Biochemist: Which surface does this 69-residue minibinder cover? The target is a short chain dehydrogenase-like domain-containing protein from Sphingomonas.

Target sequence: MNVSAAVETVFAGNSDVVVIEASGSCHEALSRIRASAARFALVIVGQEISPVDRAMILASVGPLAVELGPDRRIGALDIGAGARQADILETARFLVGAESTTGQVLAASA

Starting binder: SIVYLDIDGKKVRADLDEYVFLVRKQGYTVKQAVGAFLNYLYIKLGLTKKELKRVEKILLKEVKKELAK

Predicted complex (target, then binder):
């Protein structure tokens, strides 16, 4: 089952949210975040990305929140091995819905 | 539960359920949860260090009270 697709489905039809599944380089992820006009960027980091790329992407979330503020928010969902889909979706909904937060990296893990 | 604060004319709205989620579901300490909100306030409202300390003191008390319910 594709967890990123489940998250995208939850926010389908909400033009205020862009879901960005990190696919490799931090530069590519940042470019997609900056290119979007969405008020909230939800960055999904899964198990298939290298440890170095994961670290770089997650470390960028805080500084990006400063860069994008005050108008836009950003959050990252770090999906660990064995994470349950219910926990992943709950965390994604929190990141999007907790409008008094930005720059947060939250985990879903077993 | 929502806390409303007025910090020298700047209106702050804090939804304590967000902090409770961070503490109970993400393993944050109360200080870490309040800190995440202070970072948001810095970015969104441009609060000074002095103003952020005042908000921190209030919210630490309120979040601890909420967790005790």
């Amino acid at each position: 089952m594709n967890v990123s697709a489940a998250v995208e489905t939850v926010f389908a039809g909400n033009s205020d949210v862009v879901v960005i599944e990190a696919s490799g380089s931090c530069h590519e992820a940042l470019s997609r975040i900056r290119a979007s006009a969405a008020r909230f960027a939800l960055v999904i980091v899964g198990q298939e990305i290298s440890p170095v790329d994961r670290a770089m992407i997650l470390a960028s979330v805080g500084p990006l929140a400063v860069e994008l503020g005050p108008d836009r928010r950003i959050g990252a969902l770090d999906i660990g091995a064995g994470a349950r889909q219910a926990d992943i979706l709950e965390t994604a909904r929190f990141l999007v819905g907790a409008e008094s937060t930005t720059g947060q990296v939250l985990a879903a893990s077993a | 539960s929502i806390v409303y604060l007025d910090i020298d004319g700047k209106k702050v709205r804090a939804d304590l359920d967000e902090y409770v989620f961070l503490v109970r579901k993400q393993g944050y300490t109360v200080k870490q949860a309040v800190g995440a909100f202070l970072n948001y306030l810095y970015i969104k409202l441009g609060l000074t260090k002095k103003e952020l300390k005042r908000v921190e003191k209030i919210l630490l008390k309120e979040v601890k009270k909420e967790l005790a319910k």

Structural biologist: It covers a patch built from helices, loops and a strand. The binder's first helix lies against target residues E90, F94 and A98 and reaches the strand at L106 and A107. Its second helix follows the target's loop from E99 to T102 and extends to A65, V66, G69 and P70. All structures and outcomes here are computed, and none is measured.

Biochemist: Each mutant is compared with the parent sequence, the best design so far. What does L22V do in the binder's first helix?

Structural biologist: It ranks far worse. L22 rests against the target's F94 and L106, whereas the mutant has no reliable predicted placement. Valine is shorter and less suited to a helix, so it may fail to bridge those two hydrophobic side chains.

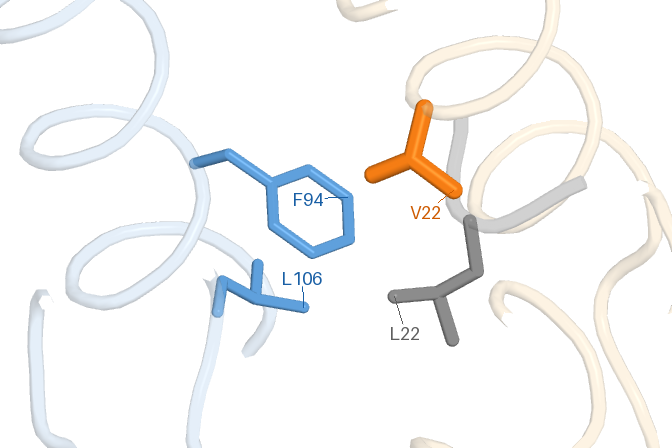
L22V beside target F94 and L106, with the old side chain in gray, the new one in orange and target residues in blue. These views use one predicted model apiece and draw its polar contacts as dashes; the description keeps to bonds found in a majority of the models.

Biochemist: What about A36N/I43F, both in the second helix?

Structural biologist: The pair is predicted to destabilize the complex greatly. In the parent, A36 only grazes target Q104, and I43 sits on A65, V66 and G69. Either larger side chain could crowd the interface, but without a dependable pose I cannot separate their effects.

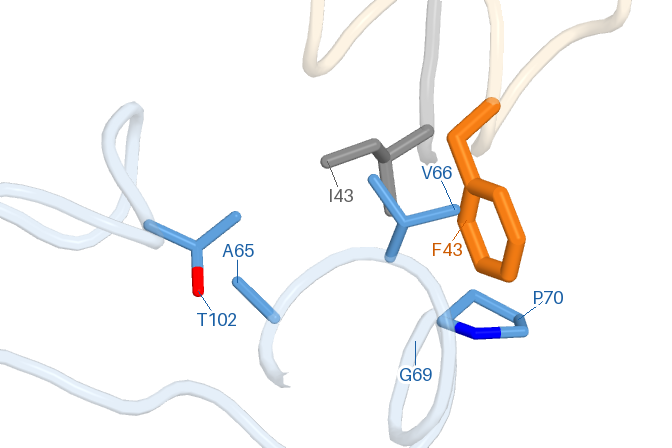
I43F with target A65, V66, G69, P70 and T102.

Biochemist: And I43L/K44Y?

Structural biologist: This mutant is predicted to bind more weakly. L43 keeps only V66 of isoleucine's three partners. Y44 lies against target G69, P70 and T102 but lacks the lysine's hydrogen bond to the P70 backbone, and binder Y40 loses touch with E99. The new aromatic packing apparently does not make up for the losses, though either mutation could be responsible.

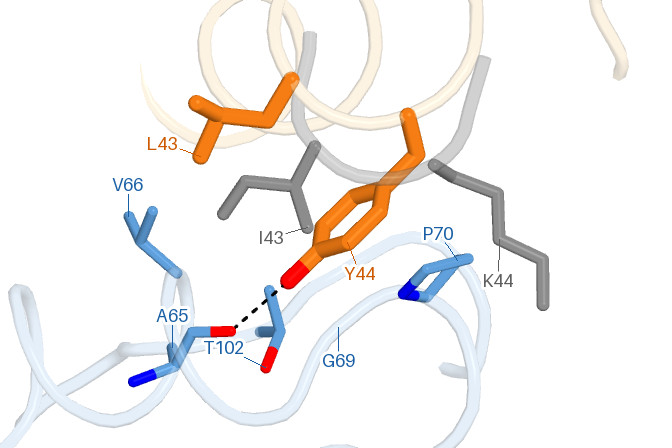
I43L/K44Y near target A65, V66, G69, P70 and T102.

Biochemist: How does the charge reversal E18R fare in the first helix?

Structural biologist: It ranks much worse. E18 lies against target F94 and A98 and hydrogen bonds to S100. Arginine is longer and donates hydrogen bonds where glutamate accepts them, which may be a poor match for this loop. Its own placement is uncertain.

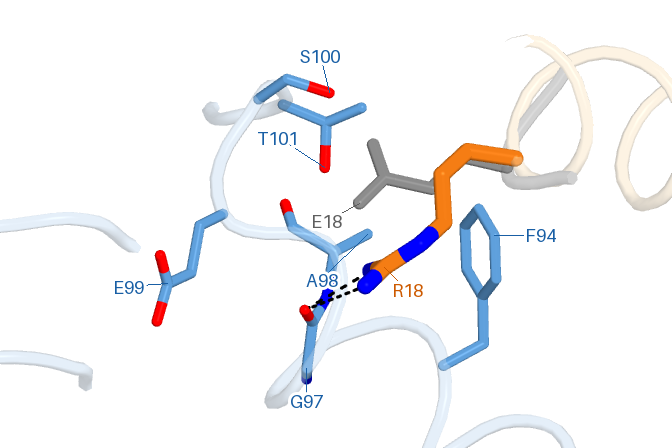
E18R with target F94 and the stretch from G97 to T101.

Biochemist: What happens with A36Y?

Structural biologist: Predicted binding is weaker. Alanine just brushes target Q104, and the tyrosine mutant yields no trustworthy pose. There may be too little room for a ring, so a light contact need not mean an empty pocket.

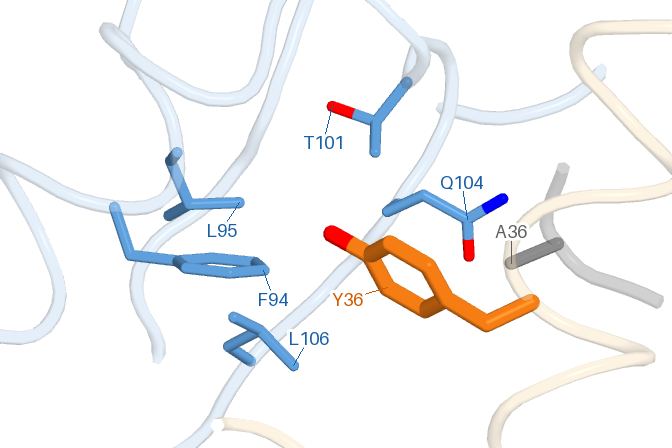
A36Y among target F94, L95, T101, Q104 and L106.

Biochemist: And Q26N/F37T, with one mutation in each of those helices?

Structural biologist: That combination ranks worse. Q26 touches target L106 and hydrogen bonds to the A107 backbone, while F37 rests on S100. Both replacements are smaller and might fall short of their partners, but the pose is too uncertain to tell which matters.

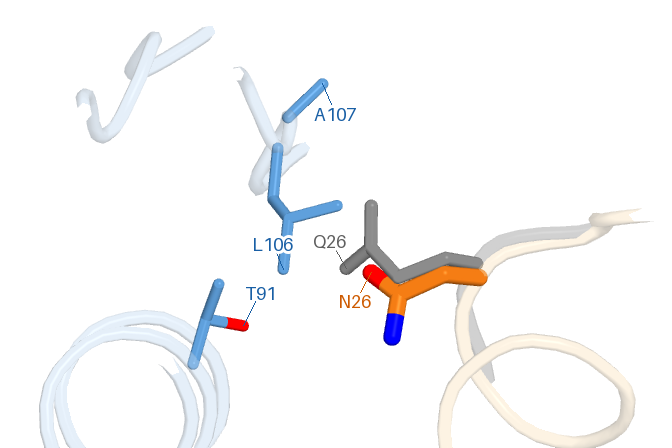
Q26N near target T91, L106 and A107.

Biochemist: What does Y40N do in the second helix?

Structural biologist: It is predicted to destabilize the complex. Tyrosine spreads over the target loop from E99 to T102. Asparagine retains S100, T101 and T102 and adds a hydrogen bond to the S100 backbone, but loses E99. Binder I43 also trades A65 for P70. I infer that the ring's broad surface is worth more than the new hydrogen bond.

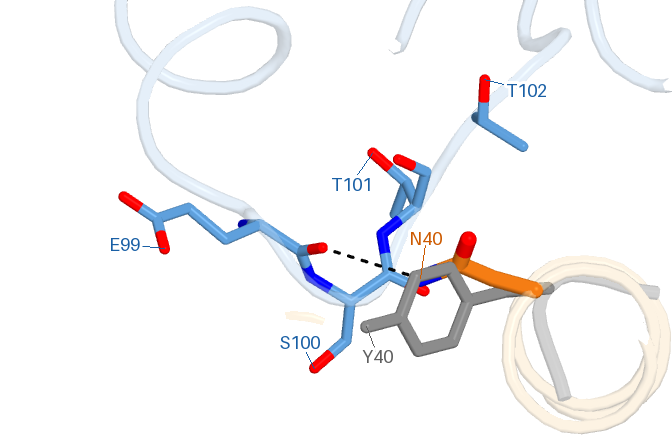
Y40N against target E99, S100, T101 and T102.

Biochemist: What about L47M, in the loop after that helix?

Structural biologist: It ranks better and becomes the parent sequence. Neither leucine nor methionine makes a lasting contact with the target, so the interface does not explain the gain. The more flexible methionine might fit better within the binder.

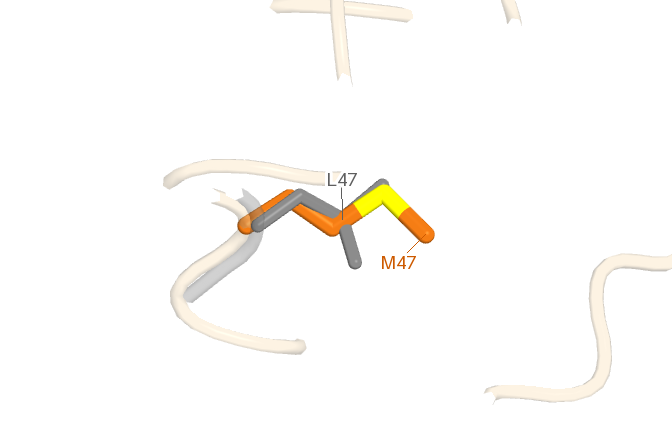
L47M, with no target residue close enough to be drawn.

Biochemist: And Y28L, in the loop between the two helices?

Structural biologist: The mutant is predicted to bind far more weakly. Y28 hydrogen bonds to target Q104 and leans on L106, while leucine holds on to neither. This position seems to need tyrosine's reach and its pairing of a nonpolar ring with a polar tip.

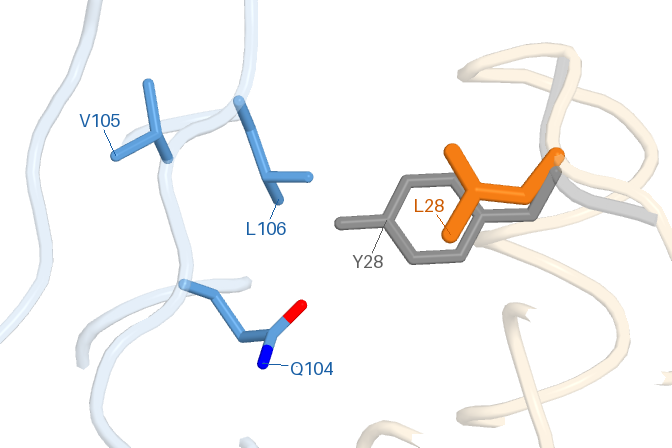
Y28L beside target Q104, V105 and L106.

Biochemist: How does E18Y/L22W turn out?

Structural biologist: It ranks far below the parent, with no convincing pose. The original residues both touch target F94, with E18 also reaching A98 and S100, and L22 reaching L106. Two bulky rings may overfill that shared space, and the carboxylate is gone too. I cannot assign the loss to either mutation alone.

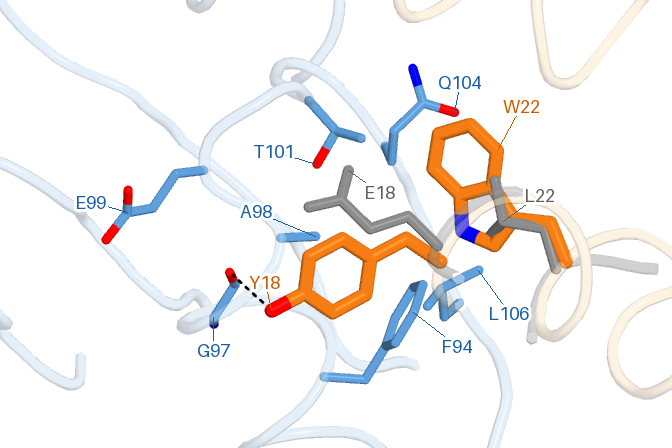
E18Y/L22W around target F94, A98, E99, Q104 and L106.

Biochemist: What about I2F/V12I, in the binder's two strands?

Structural biologist: The pair is predicted to stabilize the complex, and both mutations are carried forward. Neither position steadily touches the target before or after. Larger hydrophobic side chains could fill out the binder's own fold, but the contacts offer no explanation and single out neither mutation.

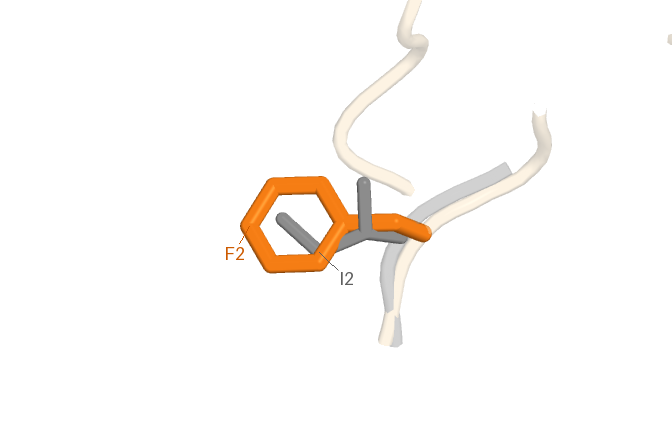
I2F, with no target residue near enough to show.

Biochemist: And Y19A, in the first helix?

Structural biologist: It is predicted to bind more tightly and joins the parent sequence. Position 19 has no persistent target contact with either side chain, but its neighbor E18 swaps its hydrogen bond to target S100 for one to the E99 backbone. Alanine favors helices and may let E18 settle differently against the loop.

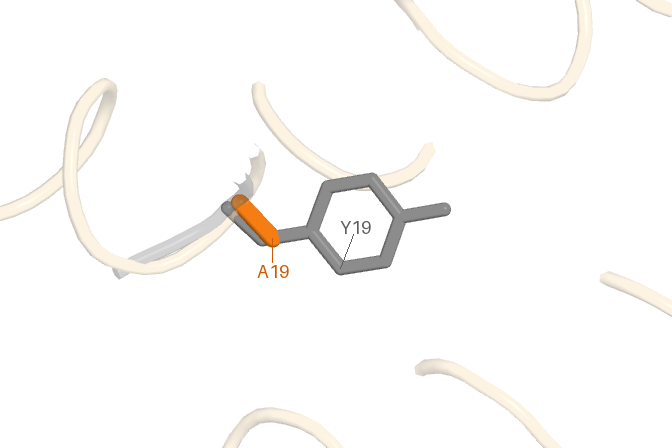
Y19A, with no target residue within drawing range.

Biochemist: What does E18V do on that background?

Structural biologist: It ranks worse. Valine still touches target F94 and A98 but cannot make the side-chain hydrogen bond to the E99 backbone. Elsewhere, binder N39 gains a hydrogen bond to the T102 backbone and Y40 touches E99. Those additions apparently do not replace what glutamate supplies.

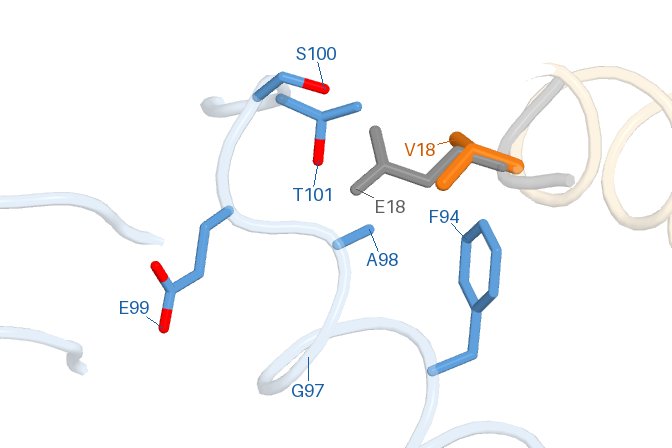
E18V with target F94, A98, E99 and S100.

Biochemist: What about K50S/L59M, in the third helix?

Structural biologist: This mutant ranks better, so the parent sequence takes both mutations. Neither site has a steady target contact in either version, yet binder E18 gains a hydrogen bond to the target's S100 backbone. That could contribute, although it is unclear how either mutation would bring it about.

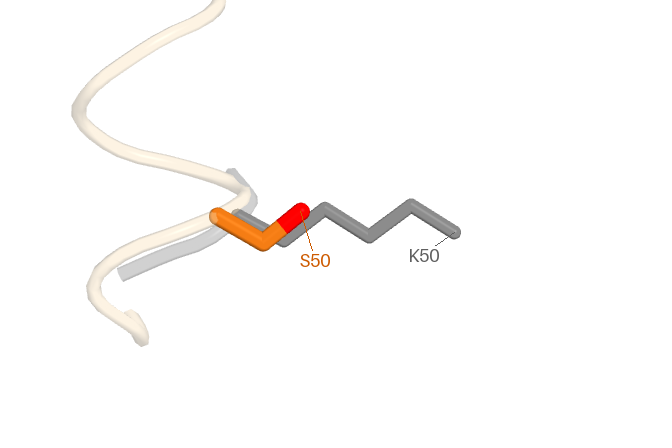
K50S, with no target residue close enough to appear.

Biochemist: And F21L, in the first helix?

Structural biologist: It is predicted to destabilize the complex severely. F21 lies against target E90 and F94, and with leucine the binder has no well-defined placement. Hydrophobicity alone seems insufficient, perhaps because a flat aromatic ring covers this part of the target helix better.

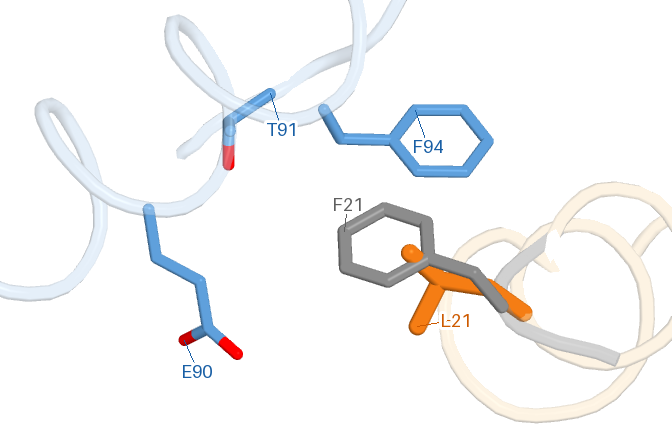
F21L near target E90, T91 and F94.

Biochemist: How does E18L compare with the parent?

Structural biologist: It is predicted to bind much more weakly. E18 now touches target F94, A98 and S100 and hydrogen bonds to the backbone at both E99 and S100. Leucine keeps only the packing on F94 and A98. As with valine, the nonpolar contacts survive, which suggests that the carboxylate's grip on the loop is what is missing.

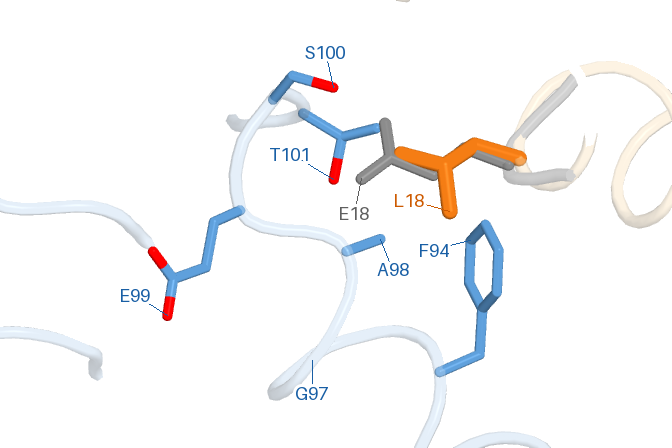
E18L with target F94, A98, E99 and S100.

Biochemist: What happens with L22P?

Structural biologist: It ranks far worse. Proline keeps target F94 but loses L106. Binder Y28 exchanges its hydrogen bond to Q104 for one to the V105 backbone, E18 loses F94, and I43 loses T102. Like valine, proline lacks leucine's reach, and it probably distorts the helix as well.

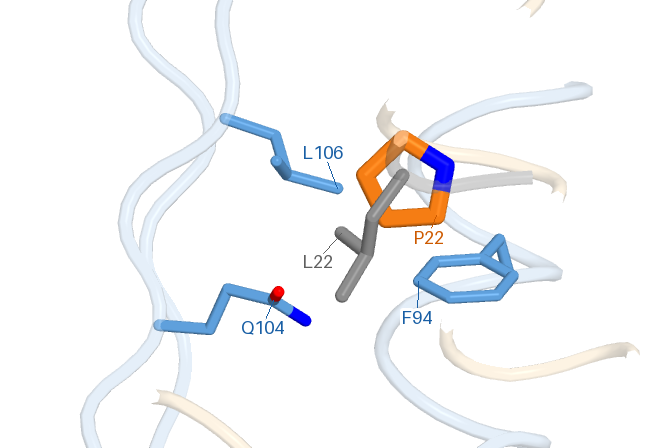
L22P beside target F94, Q104 and L106.

Biochemist: And Y40E?

Structural biologist: Predicted binding is far weaker. Glutamate still touches target S100 and T101, as tyrosine does in this parent. However, binder I43 shifts from T102 to G69, and K44 loses its hydrogen bond to the P70 backbone. K44 also moves away from the like-charged target R39, and E18 gains a hydrogen bond to S100, evidently without compensating. Together with Y40N, this suggests the ring helps seat the second helix. A negative charge near target E99 may add to the cost.

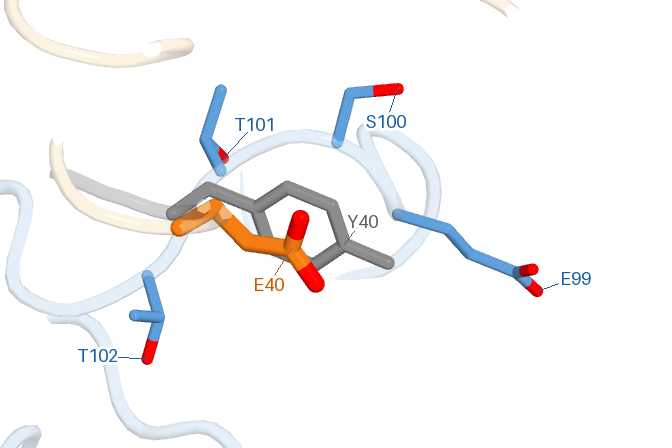
Y40E against target E99, S100, T101 and T102.

Biochemist: Which design is best overall?

Structural biologist: The one carrying I2F/V12I/Y19A/L47M/K50S/L59M. It ranks far better than the starting binder, and its interface is predicted with confidence. None of the mutated positions steadily touches the target, so their benefit is presumably indirect.

Final binder: SFVYLDIDGKKIRADLDEAVFLVRKQGYTVKQAVGAFLNYLYIKLGMTKSELKRVEKIMLKEVKKELAK

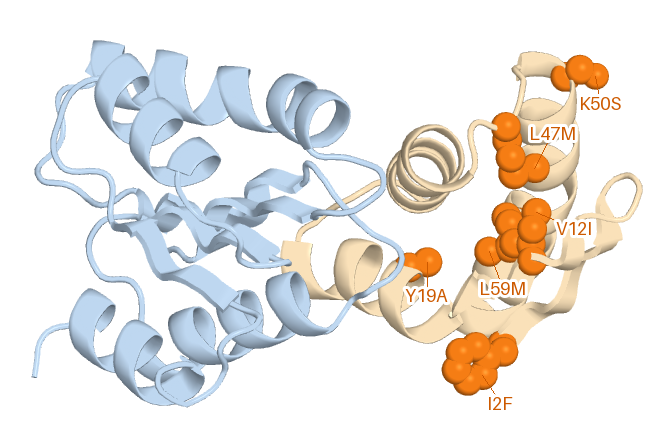
The final complex, with the target in pale blue, the binder in pale orange and side chains that differ from the start as orange spheres.

Biochemist: So what does this target want from a binder?

Structural biologist: The predictions favor nonpolar packing on target F94 and L106, bordered by well-placed hydrogen bonds. On the binder, that means an aromatic ring at 21, leucine at 22 to span both residues, and tyrosine at 28 to reach Q104 and L106. Position 18 favors glutamate, which engages the backbone of E99 and S100. Position 40 favors tyrosine along the same loop, and 36 favors a small side chain beside Q104.

Other contacts are less firmly established. Binder K25 forms a salt bridge with target E90 but is never varied. Q26 bonds to the A107 backbone, F37 rests on S100, I43 covers A65, V66 and T102, and K44 bonds to the P70 backbone, but these four change only in double mutants.

The predictions argue against arginine or nonpolar residues at 18, leucine at 21 or 28, valine or proline at 22, a bulky ring at 36, and smaller polar residues at 40. They favor keeping the contact residues and refining the binder around them.